Researcher: The target is a sporulation protein from Domibacillus aminovorans, or possibly one domain of it, and the starting design is a 71-residue minibinder.

Target: MIRVFRSLIGSVSGKASINLTLDTNEFLPGEKVNGYFSIKGGSFKQQLNRLECDLVVTGKQKQAEELIGEGITILTSRSIDPHASSRIPFTFQLPNGLTPSSNVCQYRFRTKLTFSNGDKRVDHDQIKILTSKTENISS

Starting binder: MSVEDRIEALIRETVTDEREEIKLTLYRFYQDGKVHYDAAVNMKGLSPEKKAAFLEKLREILDEAEAEAAQ

Where is the site?

Modeller: Mainly along the target's Glu70 to Ser79, a strand flanked by loops, with Lys45, Asn49, Arg50, Thr91 and Phe92 nearby. The binder's second strand pairs with that strand, and its second helix lies against it. All structures and effects here come from comparing computed models, not from measurement.

Researcher: The opening step is Phe29Trp, in the binder's first strand, where Phe29 rests against the target's Arg78. What does that mean for engagement?

Modeller: Probably weaker engagement. The variant has no reliable predicted placement, so its contacts can't be read. The larger ring may not fit beside Arg78. The starting design remains the parent, the one we build on.

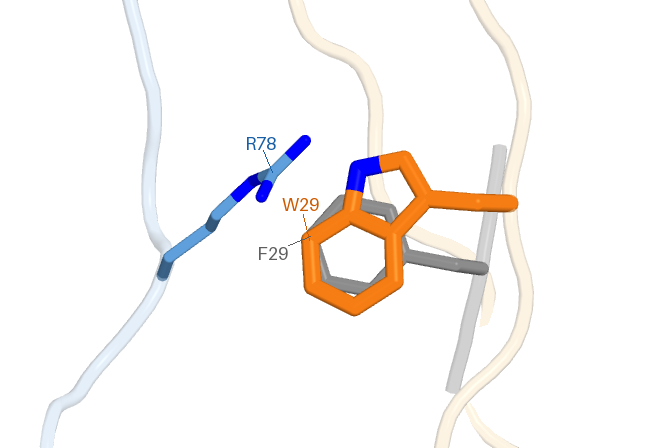
Close-up of Phe29Trp by the target's Arg78, with the old side chain gray, the new one orange and target residues blue. Each close-up shows one of several predicted models, with close polar atoms joined by dashes; the text follows the consensus of the predictions, so the two can differ.

Researcher: Take His36Lys/Tyr37Leu, in the second strand. His36 hydrogen-bonds to the target's Ser77, while Tyr37 only grazes Leu75, Thr76 and Ser77. Is affinity gained or lost?

Modeller: It is predicted to gain affinity. Lys36 gives up the hydrogen bond and lies against Arg78, perhaps using the hydrocarbon part of its chain, while Leu37 stays peripheral. Neither mutation can be credited alone, and both enter the parent.

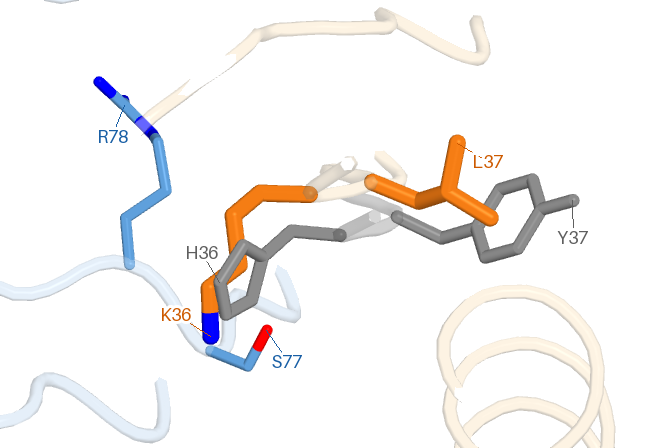
Close-up of His36Lys/Tyr37Leu with the target's Ser77 and Arg78.

Researcher: Further along that strand, Asn42 hydrogen-bonds to the backbone of the target's Gly71. What happens to binding with Asn42Arg?

Modeller: It is expected to go up. Arg42 hydrogen-bonds to the target's Glu70 backbone and to Thr91's backbone and side chain, and packs against Ile72, although the binder's Lys36 leaves Arg78. Arginine's length and multiple donors probably let it reach partners that asparagine cannot. It is carried forward.

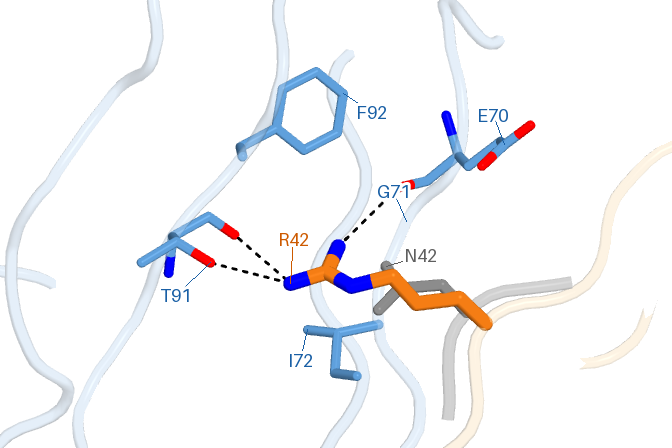
Close-up of Asn42Arg with the target's Glu70, Gly71, Ile72, Thr91 and Phe92.

Researcher: Now Gln31Arg/Asp38Glu. Gln31, in the first strand, touches the target's Arg78 and Ser79 and hydrogen-bonds to the Ser79 backbone. Asp38, in the second, packs and hydrogen-bonds with Thr76 and forms a salt bridge with Arg78. How does engagement respond?

Modeller: It is predicted to be much weaker. Neither new residue holds a steady contact, and the binder shifts, losing its Asp32 salt bridge to the target's Lys45 and its Leu62 contact with Leu75. Arg31 may repel Arg78, or glutamate may be too long; the pair doesn't separate these. The parent stands.

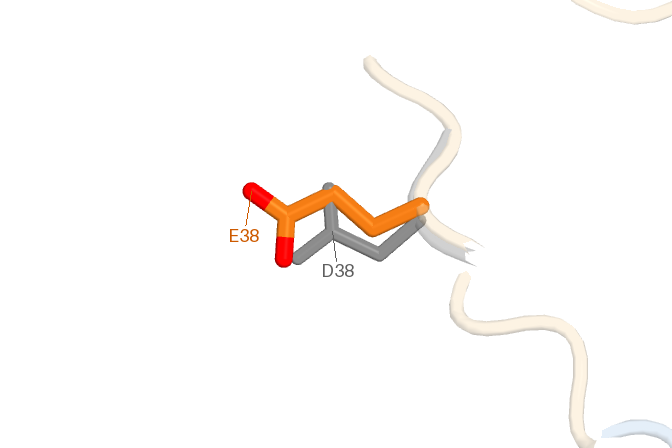
Overlaid close-up of Asp38Glu, with no target residue near enough to draw.

Researcher: And Asp38Ser alone, replacing that same partner of Thr76 and Arg78? Does it gain or lose affinity?

Modeller: It loses a great deal of modelled affinity. Ser38 has no lasting target contact, and the binder sits differently. Serine is shorter and uncharged, which suggests that aspartate's hold on both residues helps fix the binder in place. Asp38 stays.

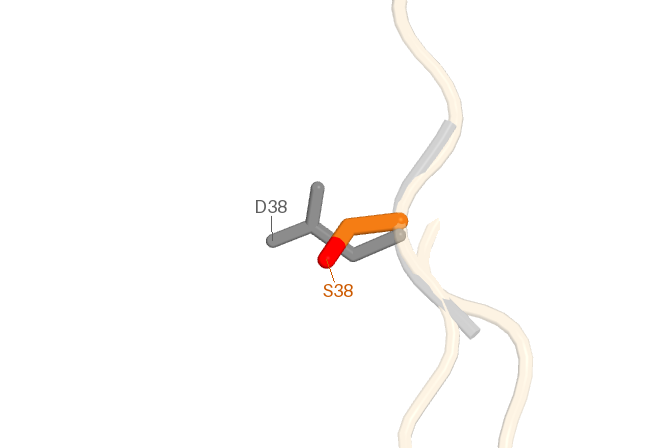
Overlaid close-up of Asp38Ser, with no target residue within drawing range.

Researcher: Lys44, in the second strand, leans on the target's Glu70. What does Lys44Arg do to binding?

Modeller: Predicted binding stays about where it is. Arg44 keeps the packing and adds a salt bridge with Glu70. Both side chains are long and positive, so they may serve equally well here. The parent keeps lysine.

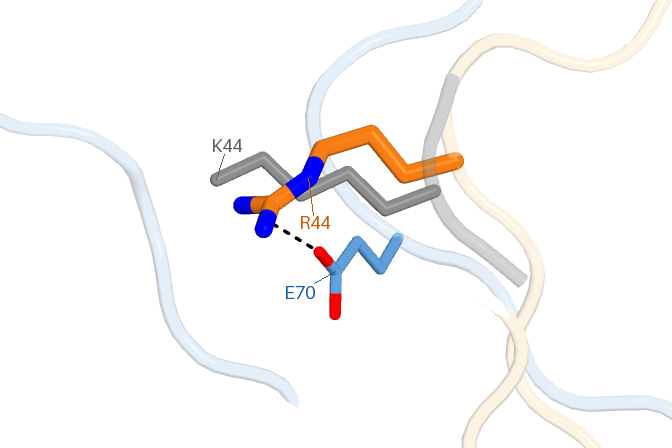
Close-up of Lys44Arg with the target's Glu70.

Researcher: Consider Asp38Ile/Leu58Ile. Asp38 holds the target's Thr76 and Arg78, and Leu58, in the second helix, packs against Leu75. What follows for engagement?

Modeller: Probably far weaker engagement, with no dependable placement of the binder. Isoleucine can supply neither of aspartate's polar interactions, which could be enough given the serine result, though altered branching at 58 may contribute. Neither is kept.

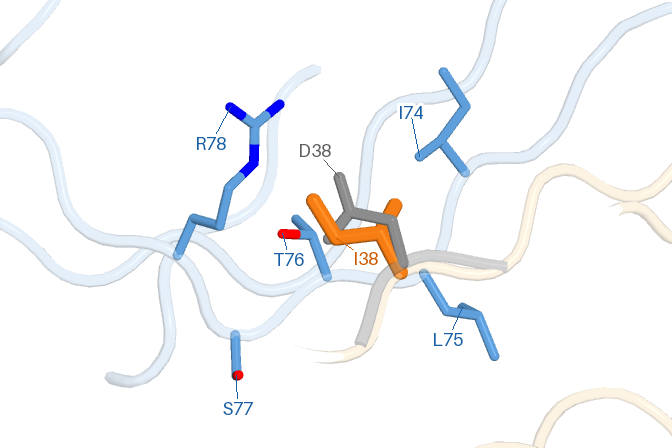
Overlaid close-up of Asp38Ile with the target's Ile74 through Arg78.

Researcher: In Leu37Phe/Arg42Tyr, Leu37 only brushes the target's Leu75 to Ser77, while Arg42 bonds to Glu70 and Thr91 and rests on Ile72. How does affinity compare with the parent's?

Modeller: The variant is predicted to lose affinity. Phe37 remains at the margin, and Tyr42 merely lies against Gly71. Losing arginine's hydrogen bonds is the likelier cause, though the mutations come together. The parent is unchanged.

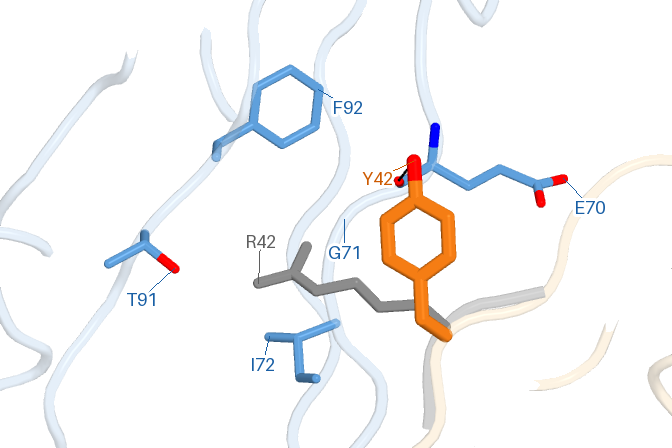
Close-up of Arg42Tyr with the target's Glu70, Gly71, Ile72, Thr91 and Phe92.

Researcher: Glu66, in the second helix, hydrogen-bonds to the target's Ser77. Where does binding go with Glu66Thr?

Modeller: Down, in the prediction. Thr66 makes no consistent target contact. Threonine can form hydrogen bonds, but is probably too short to reach Ser77 from the helix. Glu66 is retained.

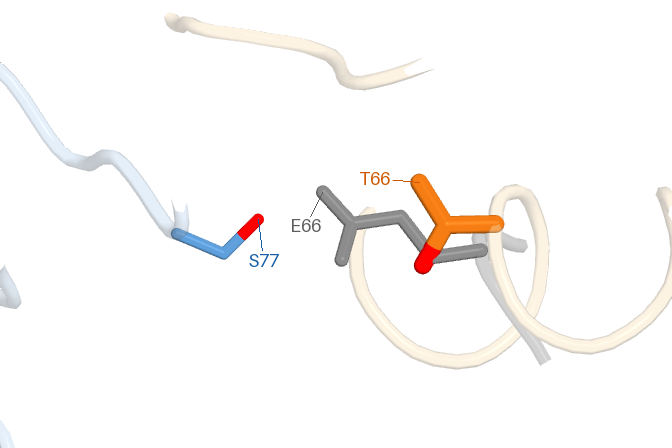
Close-up of Glu66Thr with the target's Ser77.

Researcher: Lys36 currently packs against the target's Ser77. What is the consequence of Lys36Glu for engagement?

Modeller: Much weaker engagement is expected. Glu36 packs against Arg78 and forms a salt bridge with it, but the binder's Gln31 loses its contacts with Arg78 and Ser79, including the backbone hydrogen bond. The new pairing may disturb an arrangement worth more than the salt bridge. Lys36 stays.

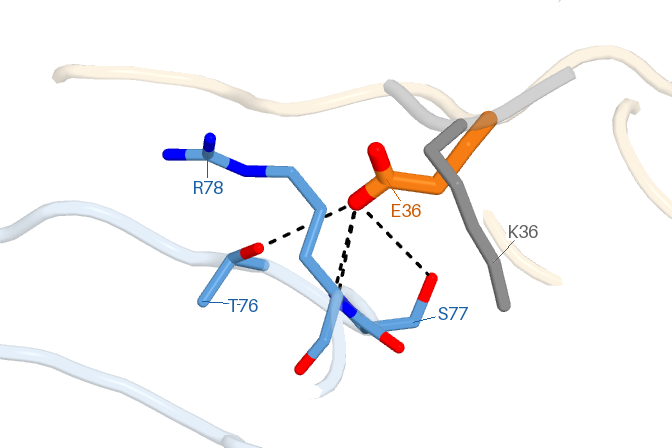
Close-up of Lys36Glu with the target's Thr76, Ser77 and Arg78.

Researcher: Lys23, in the first strand, has no regular contact with the target. Does Lys23Asp gain or lose affinity?

Modeller: It gains predicted affinity. Asp23 has no regular contact either, although the binder's Lys36 returns to Arg78. The contacts don't show why a change here should help, so the effect may be indirect. Asp23 joins the parent.

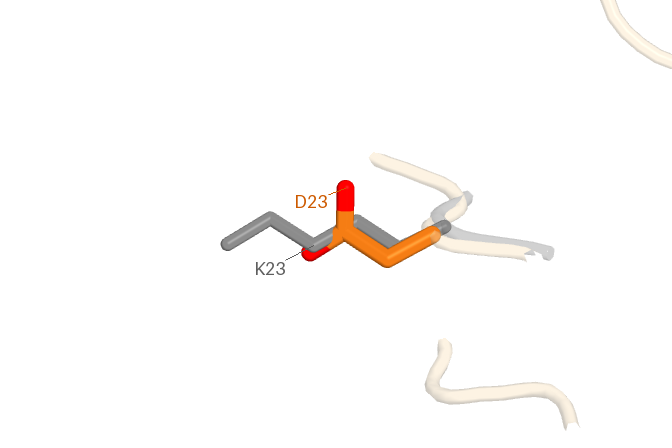
Close-up of Lys23Asp, with no target residue close enough to draw.

Researcher: Glu66Lys reverses the charge of the residue that hydrogen-bonds to the target's Ser77. What happens to binding?

Modeller: It likely falls sharply in the model. Lys66 scarcely reaches Ser77, and the binder's Lys36 comes off it too. New contacts from Asp38 to the target's Ile74, and from Arg42 and Lys44 to Glu70, don't compensate. Together with threonine, this suggests the position needs both reach and a hydrogen-bond acceptor. We keep the parent.

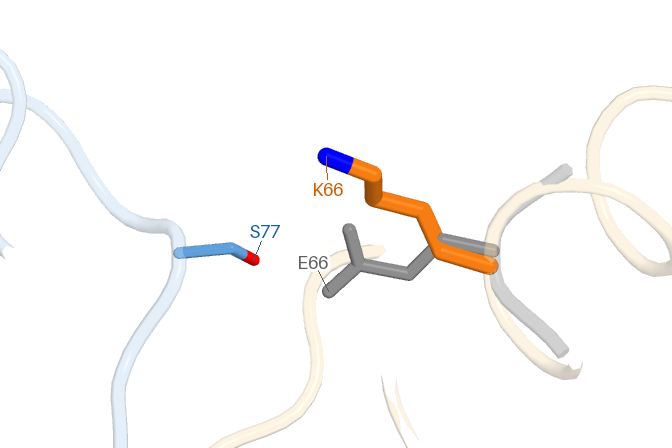
Close-up of Glu66Lys with the target's Ser77.

Researcher: Arg42 bonds to the backbones of the target's Glu70 and Thr91 and lies on Ile72. What do you expect of engagement with Arg42Ala?

Modeller: A large predicted weakening. Ala42 only touches Glu70, and the binder's Glu21 now sits near that like-charged target residue. This single mutation supports the idea that arginine's bonds and packing matter, and its charge may also ease the meeting of the two glutamates. Arg42 stays.

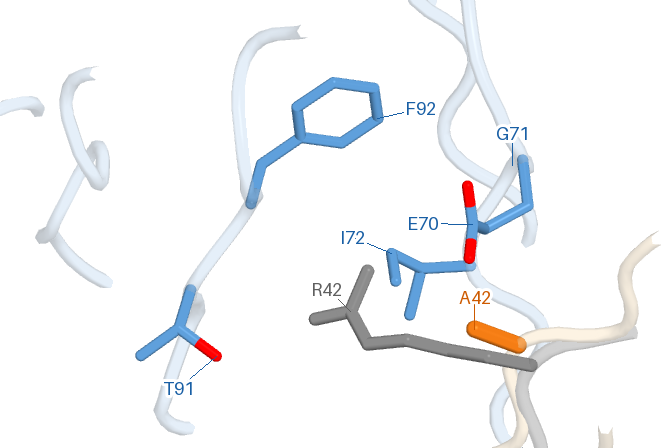
Close-up of Arg42Ala with the target's Glu70, Gly71, Ile72, Thr91 and Phe92.

Researcher: Both residues in Ala39Leu/Leu62Ile meet the target's Leu75: Ala39 through a backbone hydrogen bond between strands, Leu62 by packing from the helix. Is affinity gained or lost?

Modeller: Computed affinity is lost. Both contacts survive, and the binder's Lys36 gains a bond to the Ser77 backbone, but it leaves Arg78, while Arg59 stops packing on the target's Asn49. Extra bulk or different branching may nudge the helix, though I can't say which mutation is responsible. Both are dropped.

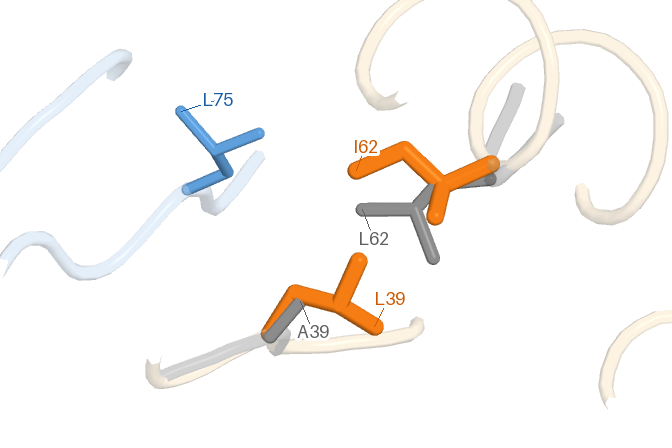
Close-up of Ala39Leu/Leu62Ile with the target's Leu75.

Researcher: Then Gln31Glu/Asp38Gln. Gln31 contacts the target's Arg78 and Ser79, and Asp38 packs on Thr76 and Arg78, with a hydrogen bond to one and a salt bridge to the other. What becomes of binding?

Modeller: It is expected to decline. Glu31 takes over the Arg78 salt bridge and keeps the Ser79 backbone bond. Gln38 still bonds to Thr76 and packs there and on Ile74. However, the binder's Lys36 loses Arg78, and Leu62 loses Leu75. Moving the negative charge seems an imperfect substitute for having it at 38. The parent holds.

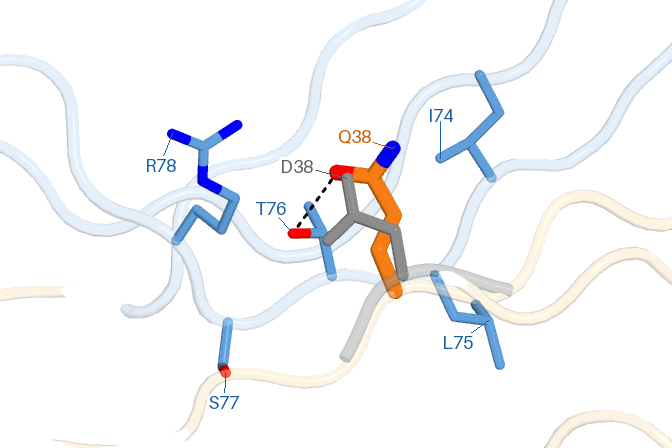
Close-up of Asp38Gln with the target's Ile74 through Arg78.

Researcher: In Lys36Ser/Arg59Lys, Lys36 lies against the target's Ser77 and Arg78. Arg59, in the second helix, hydrogen-bonds to the backbones of Asn49 and Thr76 and packs on Asn49 and Leu75. How does engagement fare?

Modeller: Probably far weaker, and the prediction gives no trustworthy placement. Serine lacks lysine's reach, and lysine may not span two backbone sites as arginine's broad head does. Either could be responsible, and neither is adopted.

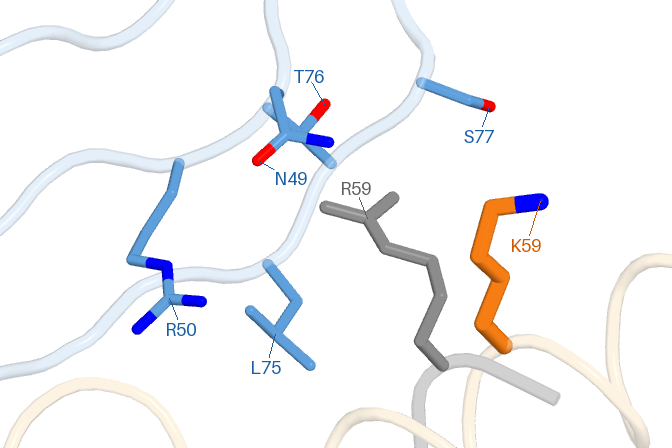
Overlaid close-up of Arg59Lys with the target's Asn49, Arg50, Leu75, Thr76 and Ser77.

Researcher: Which design is best overall?

Modeller: Lys23Asp/His36Lys/Tyr37Leu/Asn42Arg. It is predicted to bind far better than the start, with a confidently modelled interface.

Final binder: MSVEDRIEALIRETVTDEREEIDLTLYRFYQDGKVKLDAAVRMKGLSPEKKAAFLEKLREILDEAEAEAAQ

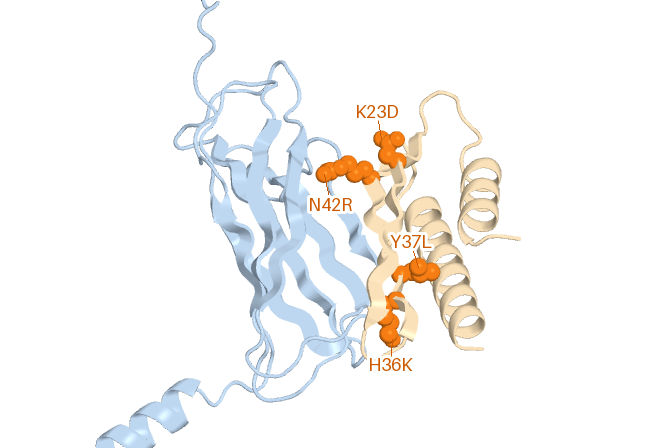
The whole final complex, with the target pale blue, the binder pale orange and side chains that differ from the start as orange spheres.

Researcher: So what does this target want from a binder?

Modeller: The predictions favor a paired strand, with the binder's Ala39 and Val41 backbones bonded to the target's Leu75 and Thr73, and the binder's leucines 55, 58 and 62 covering Leu75. Around that core, they favor a short acid at binder position 38 for Thr76 and Arg78, arginine at 42 for the Glu70 and Thr91 backbones, and glutamate at 66 for Ser77. Phe29, Gln31 and Lys36 surround the target's Arg78, and Arg59 links Asn49 and Thr76, though Gln31 and Arg59 are changed only in pairs. Lysine or arginine serves at 44, and aspartate is preferred at 23 for unclear reasons.

They disfavor tryptophan at 29, glutamate at 36, shortening 38, 42 or 66, and a positive charge at 66. An added salt bridge is no guarantee of better predicted binding, especially when it displaces contacts already in place.